User: The target is a luciferase domain-containing protein from Pseudomonadota.

Target sequence: MNHLKNVLTDKLETMFGVQNLPSPVAGGSSLFFNGIEFAHFHNDFELDLKLTRKIISQQQLTHPTDSIFHPKRSANSQWIELRYENLEDVDKVVELVKLAIRQLPGSPPRTRK

Starting minibinder: MTREDLIDELDDAMEKIQYKAVRGEDFREVVAEVVRLFERFKERFGPEEALAELLELAEGLSPDVRRDAANEIARAQ

All structures, and all verdicts on whether an edit strengthens, weakens or maintains binding, are computed rather than measured.

The first mutant changes the binder's D to Q at position 8, E to R at 53 and E to D at 56. How does it fare?

Advisor: Originally, D8 forms a salt bridge with target R53 and contacts Q78, while binder E53 and E56 hydrogen-bond to target N76 and S74, respectively. The mutant scores far below the start, which remains the incumbent. It has no reliable predicted placement, and no single edit can be blamed.

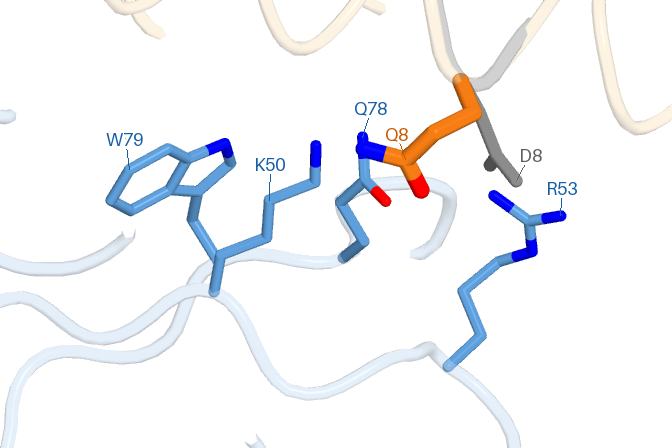
D to Q at position 8, overlaid on the earlier pose near target K50, R53, Q78 and W79, with the old side chain gray, the new orange and the target blue. These views use one predicted model apiece and draw its polar contacts as dashes; the discussion ignores those that don't recur across predictions.

User: What about D to N at position 8, E to N at 15 and E to Q at 59?

Advisor: D8 pairs with target R53, and E59 with target K72. E15 contacts target H40, H70, R73 and W79, but lies near the negative D48. This mutant is far superior by the score and becomes the incumbent. Hydrogen bonds replace the salt bridges, and N15 also bonds to D48. Relief of charge repulsion may help, though the edits' contributions cannot be separated.

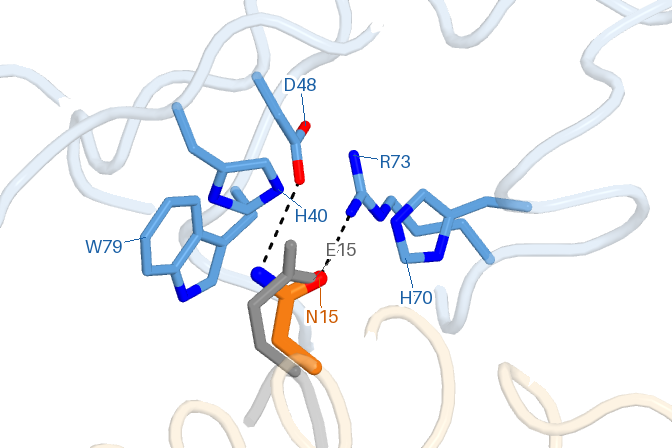
E to N at position 15, with target H40, D48, H70, R73 and W79.

User: And G to E at position 60?

Advisor: G60, in helix 3, only grazes the target loop around R73. The edit scores below the incumbent. Glutamate rests against target R73 and S74 and hydrogen-bonds to S77, so the contacts alone do not explain the drop.

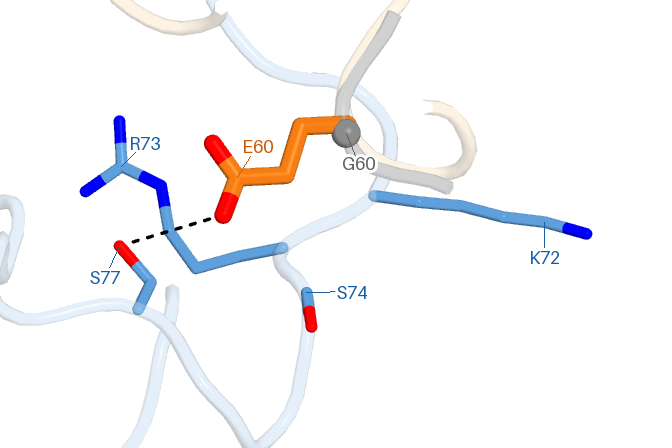
G to E at position 60, with target K72, R73, S74 and S77.

User: What does K to R at position 20 do?

Advisor: K20, in helix 1, lies against target V25 and bonds to its backbone. The score is essentially unchanged, so lysine stays. Arginine makes the same contacts, suggesting that either long, positive side chain serves.

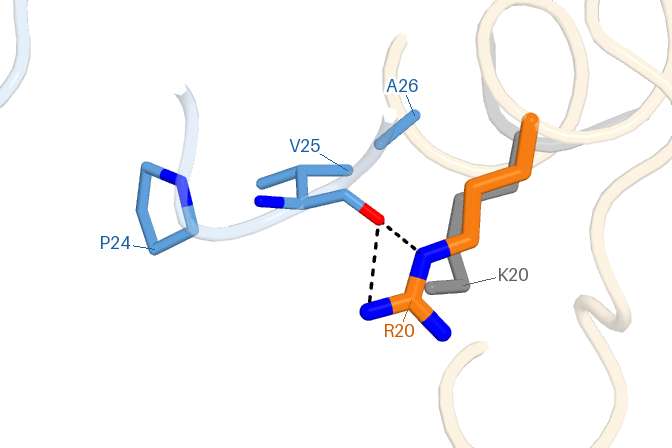
K to R at position 20, with target P24, V25 and A26.

User: How about L to Y at position 57?

Advisor: L57, in helix 3, leans on target N76. Tyrosine scores above the incumbent and is carried forward. It touches target S74 as well as N76, and hydrogen-bonds to R53 and the N76 backbone. A large ring with a hydroxyl probably suits this polar surface, although the R53 bond is absent from later models.

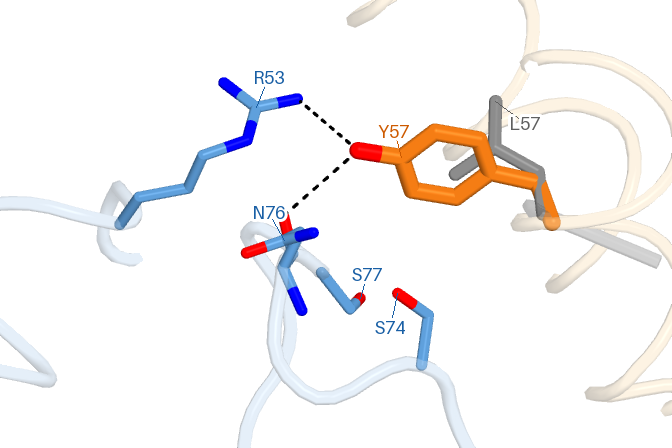
L to Y at position 57, with target R53, S74, N76 and S77.

User: What happens with D to E at position 12, Y to P at 19 and G to D at 60?

Advisor: D12 pairs with target K50 and bonds to Q78 and W79. Y19 sits against target H40, H42 and F69, while G60 makes scant contact. By the score, the combination is far inferior. The binder docks differently: E12 has no lasting partner, P19 meets target I36 and P105, and D60 takes over K50 and W79. Proline may disrupt helix 1, but its effect is not isolated.

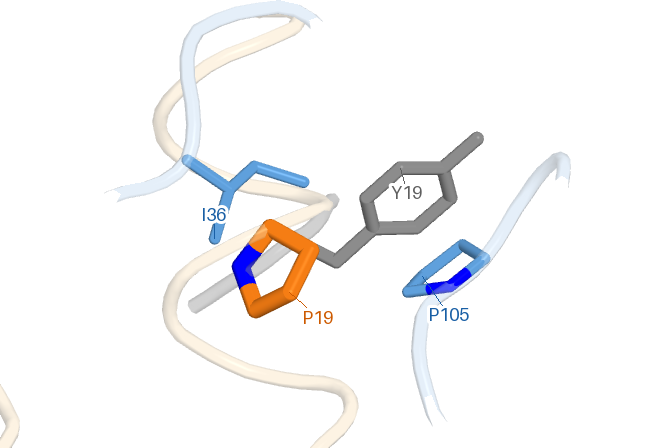
Y to P at position 19, with the old binder overlaid on the mutant's pose near target I36 and P105.

User: And Q to F at position 18?

Advisor: Q18, in helix 1, hydrogen-bonds to the backbone of target F69 and touches H70. The mutant scores below the incumbent. Phenylalanine contacts both residues but cannot make that bond, and binder Y19 and V22 lose their packing against F69, perhaps displaced by the ring.

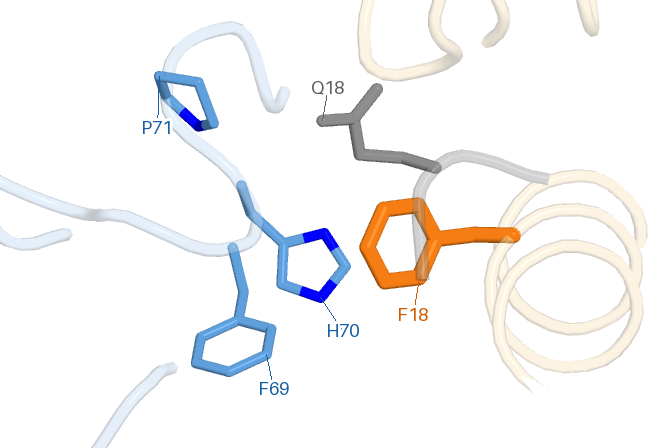
Q to F at position 18, with target F69, H70 and P71.

User: What about R to E at position 23?

Advisor: At the end of helix 1, R23 bonds to the backbones of target A26 and F41 and touches F69. Glutamate is superior by the score, giving a new incumbent. It nestles against A26 and F69, and binder N15 gains a hydrogen bond to target S77. The helix may seat better, though the contacts offer no clear explanation.

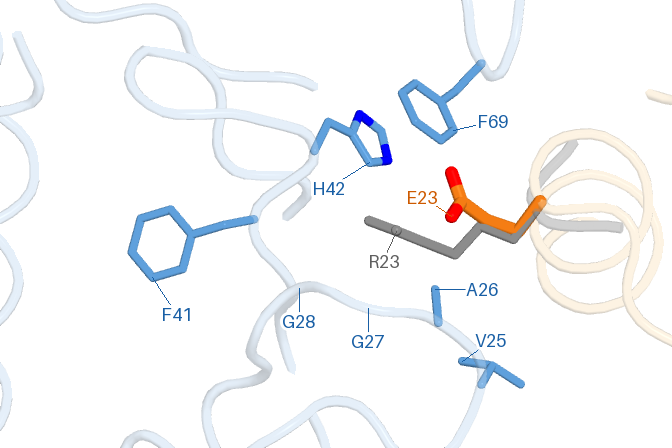
R to E at position 23, with target V25, A26, G27, F41 and F69.

User: How does E to K at position 56 fare?

Advisor: From helix 3, E56 hydrogen-bonds to target S74 and N76. Reversing its charge scores below the incumbent. Lysine merely brushes N76, probably because it cannot accept hydrogen bonds as the carboxylate does.

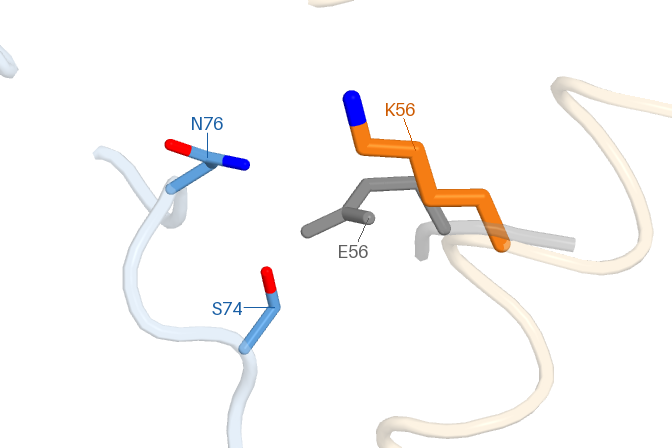
E to K at position 56, with target S74 and N76.

User: And V to A at position 22, E to D at 23 and R to E at 66?

Advisor: V22 and E23 both touch target F69, and E23 also meets A26. R66, in helix 4, lies near the similarly charged target K72. Together the edits score far below the incumbent. A22 still touches F69, D23 bonds instead to the target's G27 backbone, and E66 has no stable contact. Binder Y19 also leaves F69. Thinner packing around that ring is a plausible cause, but no edit can be singled out.

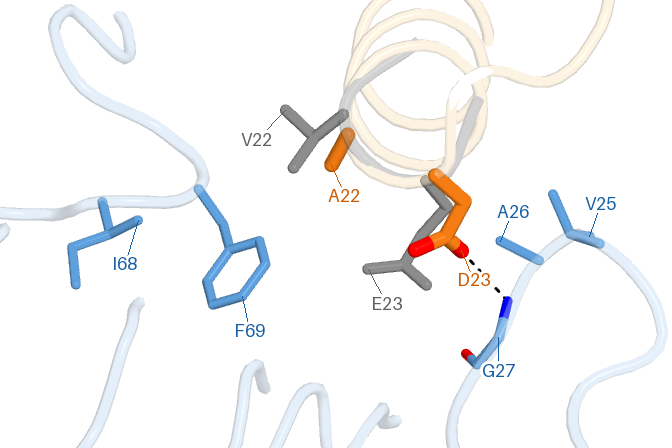
E to D at position 23 and V to A at 22, with target V25, A26, G27, I68 and F69.

User: What does L to E at position 61 do?

Advisor: L61, in the loop after helix 3, hardly reaches target K72. The mutant is far inferior by the score and yields no dependable pose. Interface contacts do not explain this; leucine may support the binder's own fold.

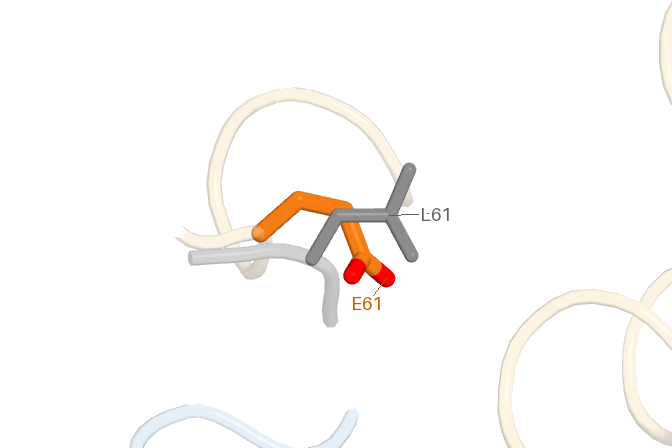
L to E at position 61, with no target residue close enough to draw.

User: And L to Q at position 61?

Advisor: This replaces the same leucine, with its glancing contact to target K72, and also scores far below the incumbent. Glutamine finds no consistent partner, and binder Q18, E23 and E56 lose contacts. Since a neutral replacement also suffers, lost hydrophobicity seems a likelier cause than charge alone.

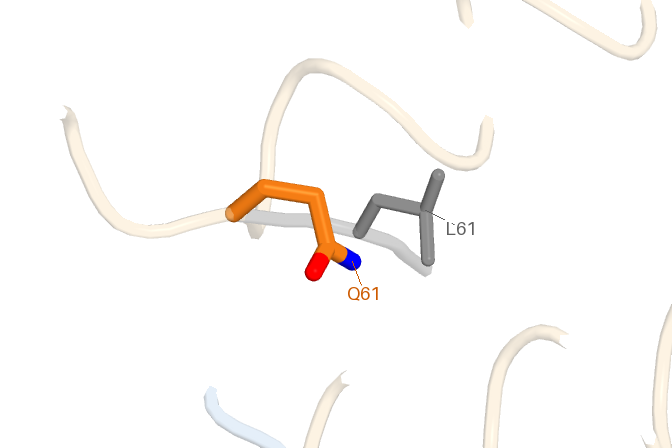
L to Q at position 61, with no target residue within drawing range.

User: How about E to N at position 25?

Advisor: E25, in the loop after helix 1, rests on target V25. The mutant scores about level with the incumbent, so glutamate stays. Asparagine hydrogen-bonds to the V25 backbone instead, apparently an even trade.

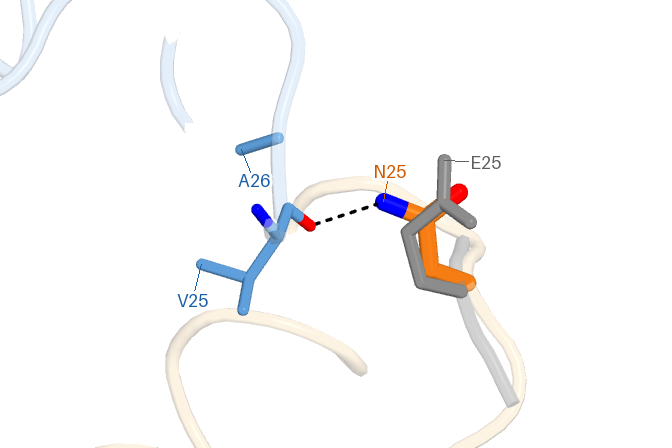
E to N at position 25, with target V25 and A26.

User: What happens with Y to H at position 57?

Advisor: Y57 covers target S74 and N76 and bonds to the N76 backbone. Histidine scores far below it. Only the packing against N76 survives, suggesting that the smaller ring lacks the reach.

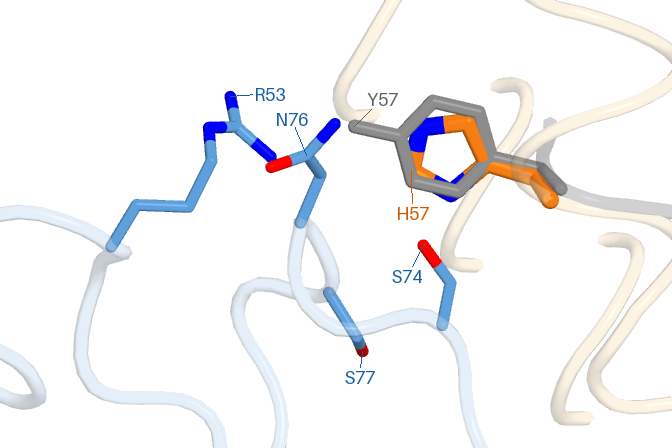
Y to H at position 57, with target R53, S74, N76 and S77.

User: And D to L at position 11?

Advisor: D11, in helix 1, hydrogen-bonds to target S77 and Q78, including the Q78 backbone. Leucine is far inferior by the score, and the binder's placement becomes uncertain. A hydrocarbon side chain cannot make those bonds, which likely anchor the helix.

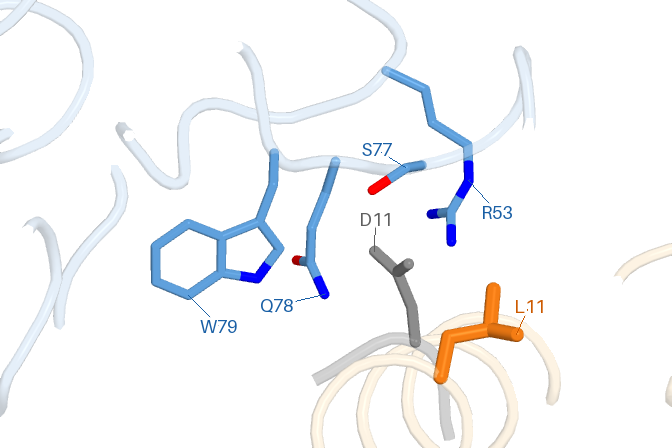
D to L at position 11, overlaid on the earlier pose near target R53, S77, Q78 and W79.

User: What about Y to V at position 57?

Advisor: The incumbent's tyrosine still engages target S74 and N76. With valine, the design scores far below the incumbent. V57 keeps no persistent target contact, probably because it is too short, and its branched shape is also less favorable in a helix.

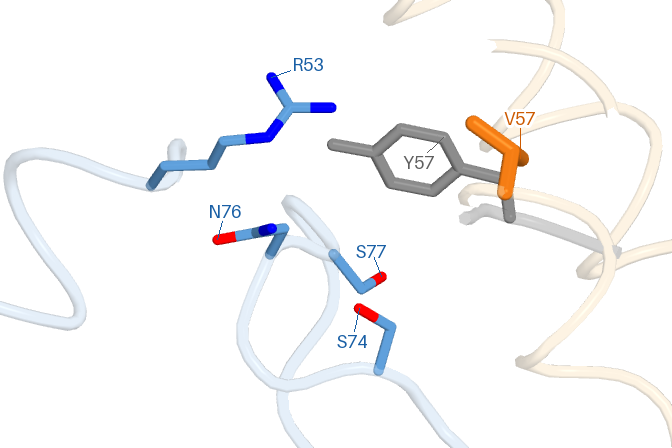
Y to V at position 57, with target R53, S74, N76 and S77.

User: Which design is best overall, and what does this target want?

Advisor: The last incumbent scores far above the start and has a confidently predicted interface. It carries D to N at position 8, E to N at 15, R to E at 23, L to Y at 57 and E to Q at 59.

Final sequence: MTREDLINELDDAMNKIQYKAVEGEDFREVVAEVVRLFERFKERFGPEEALAELLEYAQGLSPDVRRDAANEIARAQ

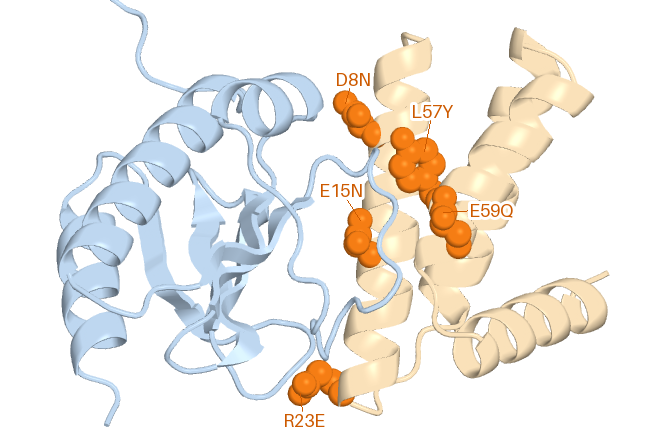
The whole final complex, with the target pale blue, the binder pale orange and side chains that differ from the start as orange spheres.

Along helix 1, the predictions favor short polar side chains: D11 for target S77 and Q78, and D12 for target K50, Q78 and W79. Neutral N8 faces target R53 and N15 meets target H70, R73 and W79, though these two are supported only as a set with Q59. Farther along, the favored pattern is a hydrogen-bonding Q18, with aromatic Y19, V22 and E23 packed around target F69. On helix 3, it is an acceptor at 56 and tyrosine at 57, both facing target S74 and N76.

Arginine at 20 and asparagine at 25 are tolerated. For predicted binding, avoid leucine at 11, phenylalanine at 18, lysine at 56, smaller residues at 57, glutamate in place of G60 and polar replacements for L61.